Scientist: The target is a nucleoside triphosphate pyrophosphatase from the Parcubacteria group: MKIVLGSSSKQRKDIFMAMGYAFEVISSDIDERSIRRSGPKELALALAMAKSDSLCKRLQGSCILITADTVVTWDGTLREKPVDAKEARFFLETASEHPSFVYSAVVVTNTETKKRAGGVDEARVFFLKIPEENIENLIRRADVFGFAGGFAIEDPLIAPYVASVKGERGTIMGLPQELTEKLIAEVSE

The starting design is a 65-residue minibinder: MKIVSAKYKLKEGYEVLVEKKGDYYILYMIRDGEKFKVDSYTEESLEEYLKEYYPDFFLYLKKKQ

Here is the predicted structure of the unmutated complex.
């Protein structure tokens, strides 16, 4: 049965490829900002489910569909993809003041059997102070507007200022490896 | 907490369900009869999460003791 990754995220594609899967890519057209929940784990899971619901209406034939969503909180406050340079600067300037909690939800759907499984994995990033020059360069490149919390820990301008990580790096980058493999197995039985 | 199971309604038909499993708790999210495990918790860590993100639910559960 073919495997489909329901995400256009480069980070998620790279992780899934590194996990050894052959897959096709399709992206959801849902408005992620229109879906809101109280807890960050529940928000991430609901968004991943909504992507699965949307894509299942469009997919032809039987497949294993993987959808995901990533939510970042900082001092209990949601940090979505920054909407402009001012917000991105604020996120990156304050990153060292509290750990960033990263919650990545995964939903896996077997479109043949209609069996669906999901879960959420949590990781934490502890930043050192990121230099102002690096922050301005990140904003100029415009990459930061695609990441919840405004950061990608693998970016050379950010990586030296990651003091520590608790949990899987894949979770921080948007696709928890262990959870994804577990969920694929659950729906393939 | 003395609860065995409790639900809390969210918007758009989602619910959060807390179930006691021996000495720990499982938090689920439910919609349209589908139940997804969100995480497992000790009593202390569950109270921390609920206090932060579901304060009304936390207070409700404390009153049921």
């Amino acid at each position: 049965m073919k495997i489909v990754l329901g995400s256009s995220s480069k980070q998620r594609k790279d992780i899934f490829m590194a996990m050894g899967y052959a897959f096709e890519v399709i992206s959801s057209d849902i408005d992620e900002r229109s879906i809101r929940r109280s807890g960050p784990k529940e928000l991430a899971l609901a968004l991943a489910m909504a992507k699965s619901d949307s894509l299942c209406k469009r997919l032809q034939g039987s497949c294993i569909l993987i959808t995901a969503d990533t939510v970042v909180t900082w001092d209990g406050t949601l940090r979505e993809k920054p909407v402009d340079a001012k917000e991105a600067r604020f996120f990156l300037e304050t990153a060292s003041e509290h750990p960033s909690f990263v919650y990545s939800a995964v939903v896996v759907t077997n479109t043949e059997t209609k069996k669906r499984a999901g879960g959420v994995d949590e990781a934490r990033v502890f930043f050192l102070k990121i230099p102002e020059e690096n922050i301005e360069n990140l904003i100029r490149r415009a990459d930061v507007f695609g990441f919840a919390g405004g950061f990608a820990i693998e970016d050379p301008l950010i990586a030296p200022y990651v003091a520590s990580v608790k949990g899987e790096r894949g979770t921080i980058m948007g696709l928890p490896q262990e959870l994804t493999e577990k969920l694929i197995a659950e729906v393939s039985e | 907490m003395k609860i065995v199971s409790a639900k809390y309604k969210l918007k758009e038909g989602y619910e959060v369900l807390v179930e006691k499993k021996g000495d720990y708790y499982i938090l689920y999210m439910i919609r349209d009869g589908e139940k997804f495990k969100v995480d497992s918790y000790t009593e202390e860590s569950l109270e921390e999460y609920l206090k932060e993100y579901y304060p009304d639910f936390f207070l409700y559960l404390k009153k049921k003791q």

How does it sit?

Colleague: Its strands lie across the target helix running from Pro40 to Asp53, while binder Tyr49, Tyr53 and Tyr54 gather around that helix's start and the preceding loop. All structures and effects on binding here are a prediction model's presumably reasonable guesses, not measurements.

Scientist: Take E52N. Binder Glu52, in the first helix, only grazes target Gly76.

Colleague: The model finds it about as likely to bind, so the baseline stays. Asn52 makes no lasting contact, suggesting this position is peripheral.

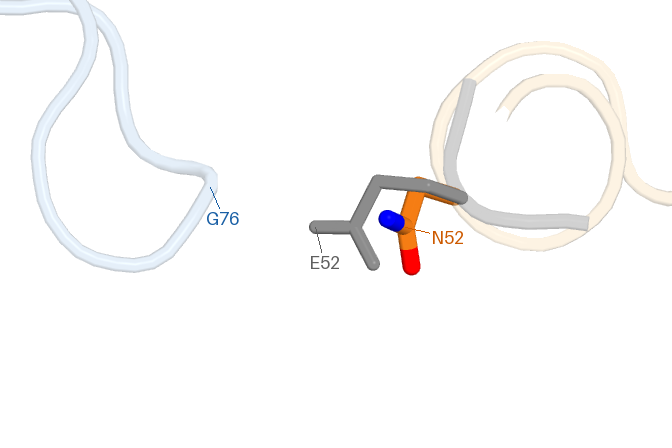
E52N near target Gly76, with the old side chain gray, the new one orange and the target blue. Dashes in these pictures mark polar contacts in a single prediction; the discussion ignores those that don't recur across predictions.

Scientist: What about R31Y with K62L? Binder Arg31 rests on target Met49 and pairs with Asp53, but lies near the similarly charged Arg116. Binder Lys62 has no stable contact.

Colleague: This mutant is more likely to bind, by the model, and becomes the baseline. Tyr31 keeps target Met49 and hydrogen-bonds to Asp53 and the Ala50 backbone; Leu62 stays off the interface. Removing repulsion with target Arg116 may help, though neither change is isolated.

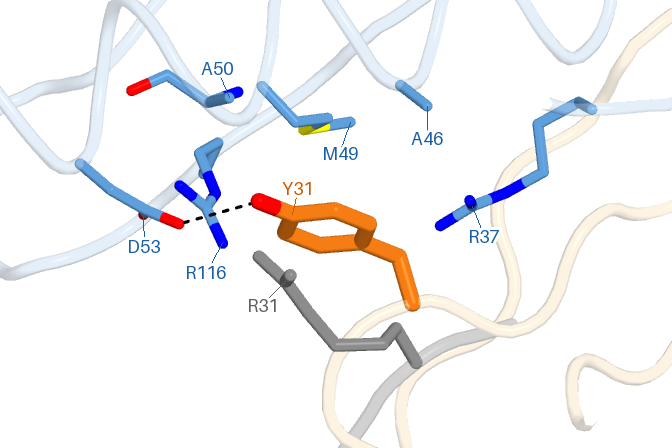
R31Y with target Met49, Ala50, Asp53 and Arg116.

Scientist: And K37F? Binder Lys37, on the fourth strand, brushes target Leu45, Gly118 and Gly119.

Colleague: Binding is predicted to be far less likely. Phe37 brushes the same residues, so the contacts don't explain the drop.

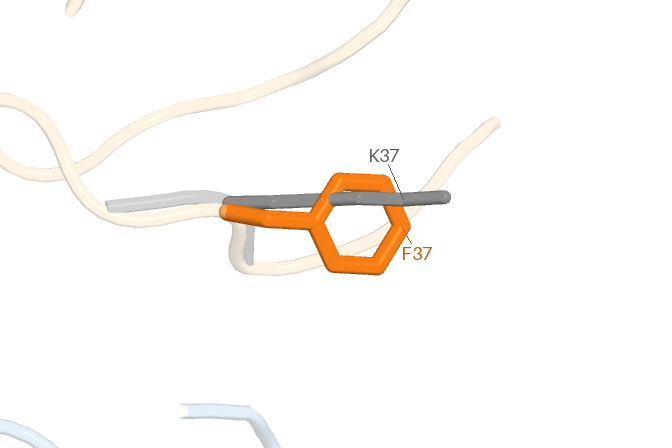
K37F, with no target residue close enough to draw.

Scientist: Suppose we combine V16A and L27V. Both binder residues lightly touch target Glu42.

Colleague: By the model, that is less likely to bind. Ala16 loses contact, Val27 remains marginal, and binder Val38 also leaves target Glu42. Shrinking both side chains may loosen the packing there.

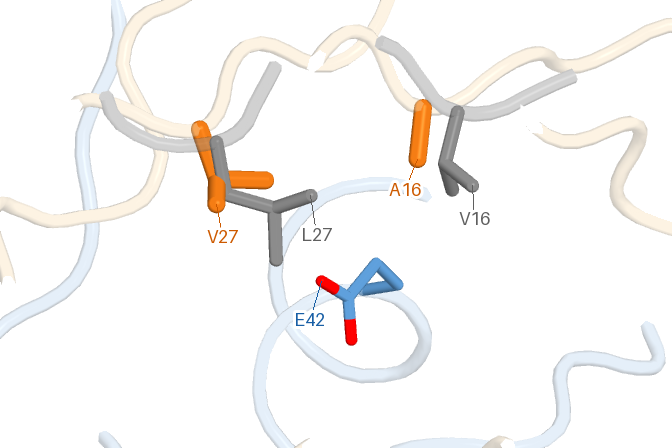
V16A and L27V beside target Glu42.

Scientist: How about Y31K with Y54F? Binder Tyr31 holds target Met49, Ala50 and Asp53. Binder Tyr54 lies against target Ser38, hydrogen-bonding to Glu42 and the Gly39 backbone.

Colleague: The modelled chance of binding falls sharply. Lys31 retains only target Met49, while Phe54 still packs but has no hydroxyl. Both positions lose their hydrogen bonds, and either could be responsible.

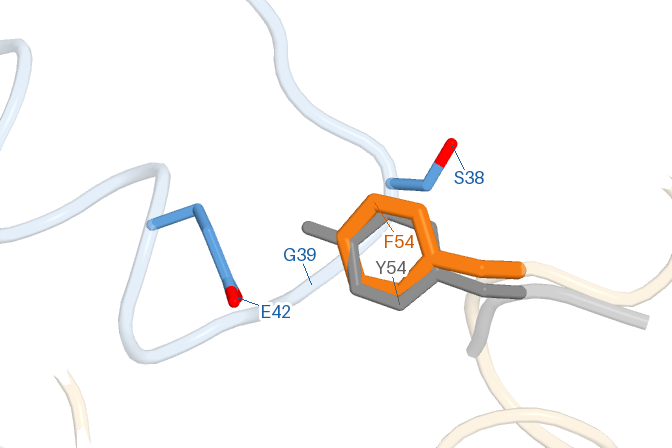
Y54F with target Ser38, Gly39 and Glu42.

Scientist: Consider Y14E and V38N. Binder Tyr14 now leans on target Arg37 and hydrogen-bonds to the Ser38 backbone. Binder Val38 sits against target Lys41 and Glu42.

Colleague: The pair comes out less likely to bind in the model, despite Glu14 forming a salt bridge with target Arg37 and Asn38 hydrogen-bonding to Glu42. Polar groups pay to shed water, so these bonds may not compensate for lost nonpolar packing.

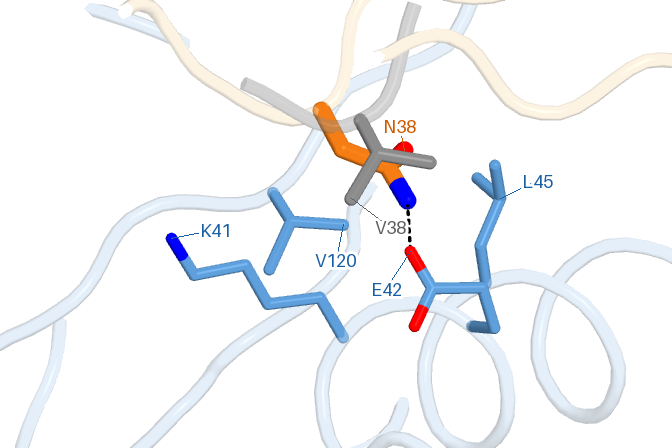
V38N among target Lys41, Glu42, Leu45 and Val120.

Scientist: What of Y14A with Y31F? Those binder tyrosines hydrogen-bond to target Ser38, and to Ala50 and Asp53, respectively.

Colleague: Predicted binding is essentially unchanged, and the baseline stands. Ala14 still touches target Arg37, and Phe31 packs against Leu45, Ala46 and Met49. Hydrophobic contact perhaps offsets the missing hydrogen bonds.

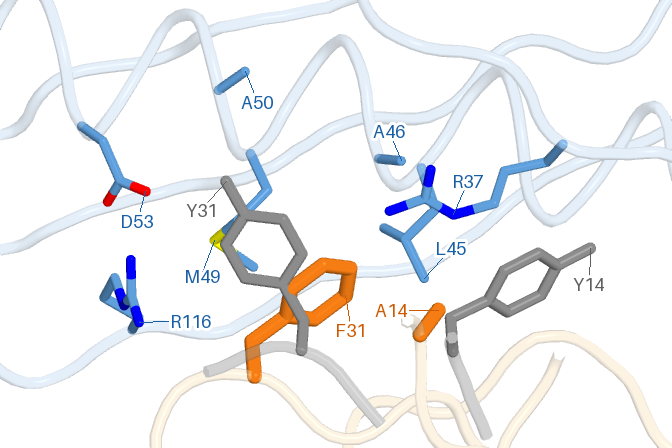
Y14A and Y31F with target Arg37, Leu45, Ala46 and Met49.

Scientist: And Y14F alone, at the binder tyrosine touching target Arg37 and Ser38?

Colleague: The model makes it much less likely to bind. Phe14 shifts from target Arg37 onto Ser38, Glu42 and Ala46, and binder Tyr53 loses target Ser38. Since alanine was tolerated alongside Y31F, the relocated ring may matter more than the missing hydroxyl.

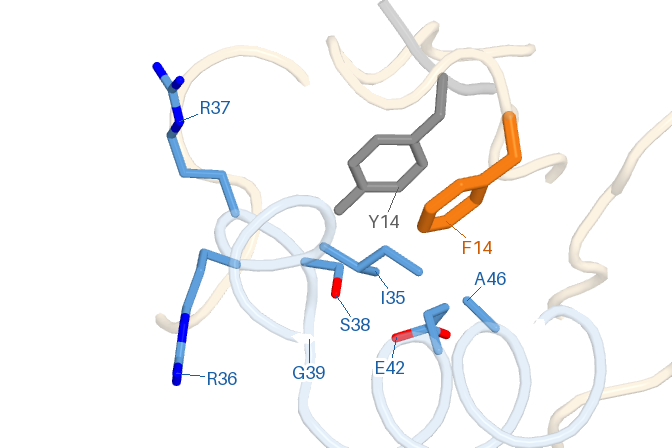
Y14F with target Arg37, Ser38, Glu42 and Ala46.

Scientist: Take Y49F. Binder Tyr49 covers target Pro40, Lys41 and Glu42, hydrogen-bonding to the Lys41 backbone and to Glu42.

Colleague: Binding becomes far less likely, by the model. Phe49 merely grazes target Glu42, and binder Tyr41 loses its bond to target Lys41. The hydroxyl apparently anchors the ring at the helix's start, where backbone NH groups need partners.

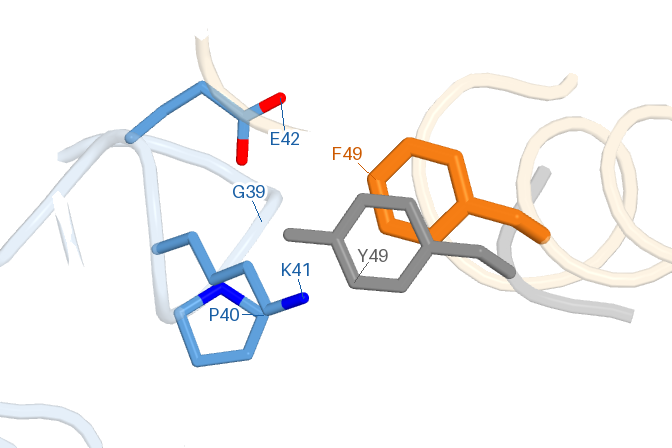
Y49F with target Pro40, Lys41 and Glu42.

Scientist: What about Y14H with K20D? Binder Tyr14 meets target Arg37 and Ser38, while binder Lys20 has no regular partner.

Colleague: The model rates this more likely to bind, and both changes enter the baseline. His14 packs against target Arg37 and hydrogen-bonds to it, plausibly because a neutral histidine can accept a bond from arginine. Asp20 makes no stable contact, but a contribution can't be excluded.

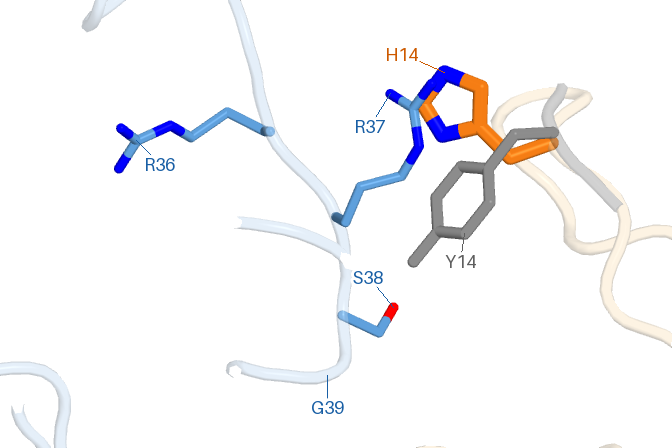
Y14H by the target loop from Arg36 to Gly39.

Scientist: Suppose we pair H14Y with E34L. Binder His14 holds target Arg37, and binder Glu34 currently has no lasting contact.

Colleague: That is predicted to be less likely to bind. Tyr14 trades the bond to target Arg37 for the Ser38 backbone, and Leu34 finds no partner. This fits a preference for histidine, though the leucine could also hurt.

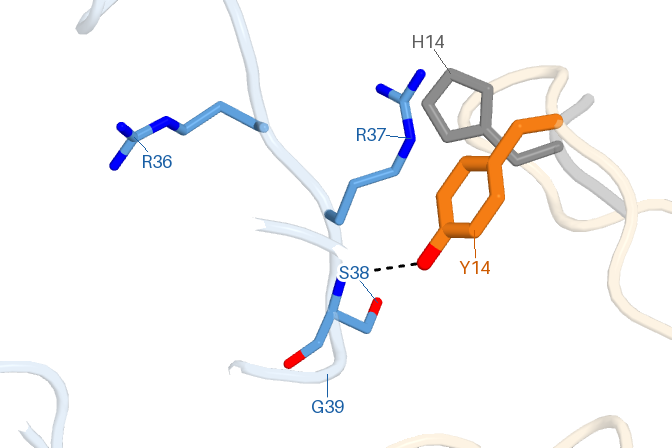
H14Y with target Arg37 and Ser38.

Scientist: And Y53A? Binder Tyr53 lies over target Ser38, Gly39 and Pro40.

Colleague: The modelled likelihood of binding drops steeply. Ala53 hardly reaches target Ser38 and Gly39, and loses Pro40. Glycine and proline offer a surface suited to a flat ring, which a methyl group probably cannot cover.

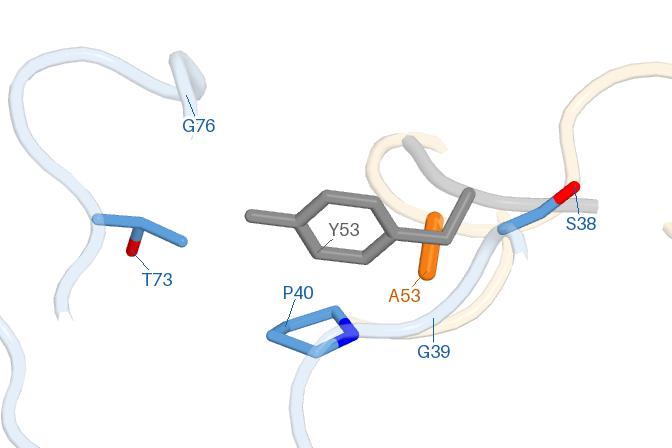
Y53A with target Ser38, Gly39 and Pro40.

Scientist: How does V16L fare? Binder Val16, on the second strand, has no persistent contact in this baseline.

Colleague: It is more likely to bind, by the model, and carries forward. Leu16 just reaches target Glu42, while binder Tyr31 loses its bond to target Ala50. The longer side chain may fill space better, but the contacts explain little.

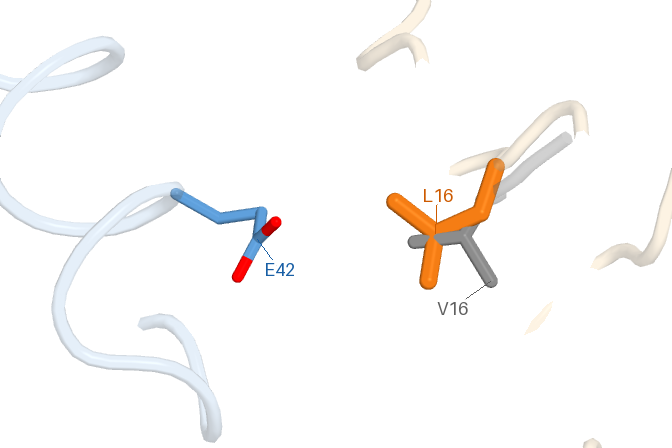
V16L near target Glu42.

Scientist: What about D39V? Binder Asp39 forms a salt bridge with target Lys41 but sits near the negative Glu122.

Colleague: The model judges binding less likely. Val39 packs against target Lys41, and binder Val38 gains packing and a backbone hydrogen bond with target Val120. The salt bridge seems worth more than those gains and the relieved repulsion.

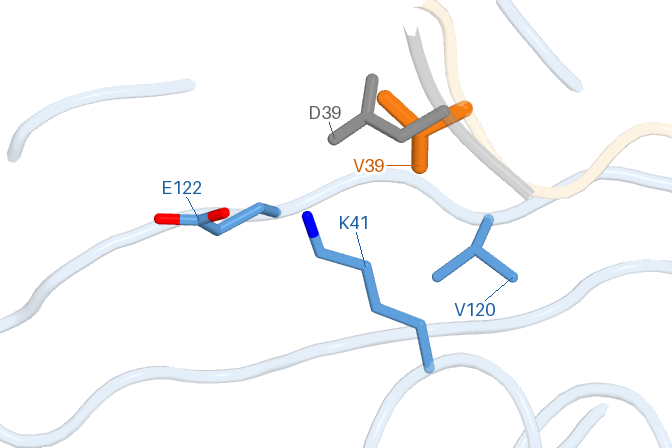
D39V with target Lys41, Val120 and Glu122.

Scientist: Consider L27F. Binder Leu27, on the third strand, skims target Glu42.

Colleague: It is neither more nor less likely to bind, by the model, so leucine stays. Phe27 packs more fully against target Glu42, but extra bulk evidently adds little here.

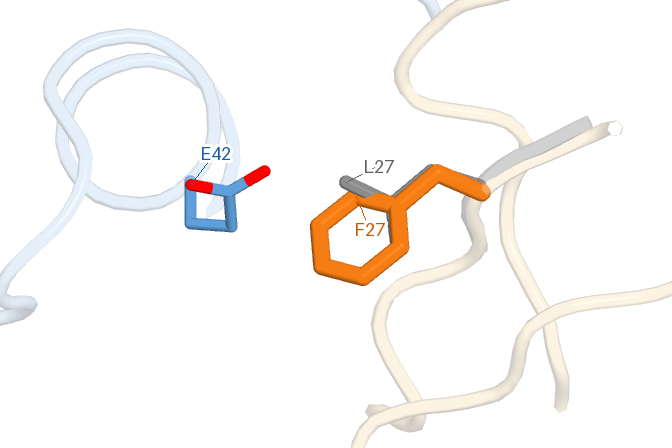
L27F beside target Glu42.

Scientist: And H14Y with Y41F? Binder His14 hydrogen-bonds to target Arg37, and binder Tyr41 to target Lys41.

Colleague: Together they are less likely to bind, the model says. Tyr14 again bonds to the target's Ser38 backbone, and Phe41 scarcely touches target Lys41. Each loses its bond to a positive residue, and either loss may count.

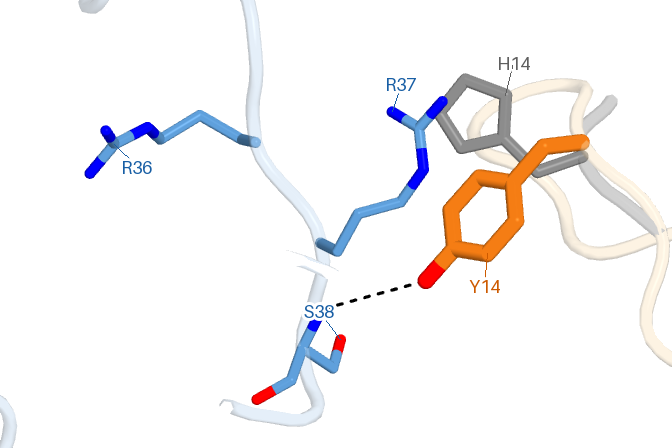
H14Y with target Arg36, Arg37 and Ser38.

Scientist: What of Y41F with Y49I? Both binder tyrosines hydrogen-bond to target Lys41, and Tyr49 also holds Pro40 and Glu42.

Colleague: Binding is again predicted to be less likely. Neither Phe41 nor Ile49 keeps a stable contact, and binder Tyr54 stops packing against target Gly39. As with Y49F, the anchor at the helix's start seems to be lost, though both changes may contribute.

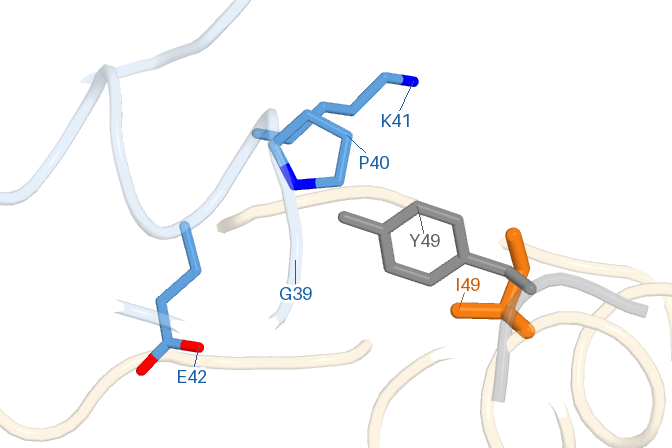
Y49I with target Pro40, Lys41 and Glu42.

Scientist: Which design is best overall?

Colleague: The one carrying Y14H, V16L, K20D, R31Y and K62L. By the model, it is far more likely to bind than the start, and its interface is confidently predicted.

Its sequence is: MKIVSAKYKLKEGHELLVEDKGDYYILYMIYDGEKFKVDSYTEESLEEYLKEYYPDFFLYLLKKQ

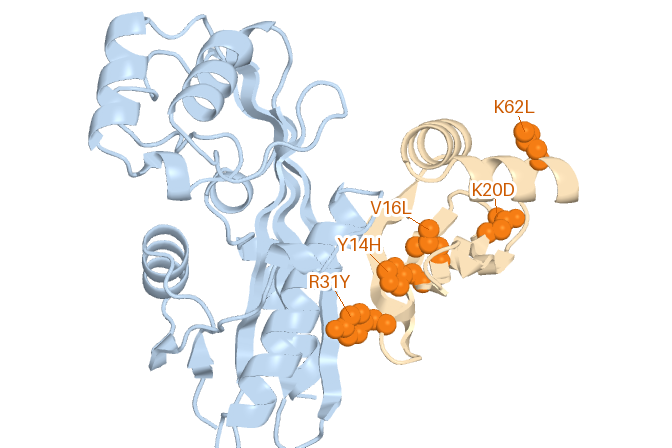
The final complex, with the target pale blue, the binder pale orange and side chains differing from the start as orange spheres.

Scientist: So what does this target want?

Colleague: The predictions favor tyrosines around target residues 38 to 42. The clearest cases are binder Tyr49, with its hydroxyl, and Tyr53, for its broad packing. Binder Tyr41 and Tyr54 add hydrogen bonds, but were only changed in pairs.

On the binder's strands, they favor histidine at 14 facing target Arg37, leucine at 16, an aromatic ring at 31 over target Met49, and aspartate at 39 for target Lys41. Binder Met29 and Phe36, never varied, supply nonpolar packing along the target helix, joined by Val38.

They disfavor phenylalanine at binder positions 14, 37 and 49, alanine at 53, and trading the salt bridge at 39 for hydrophobic contact.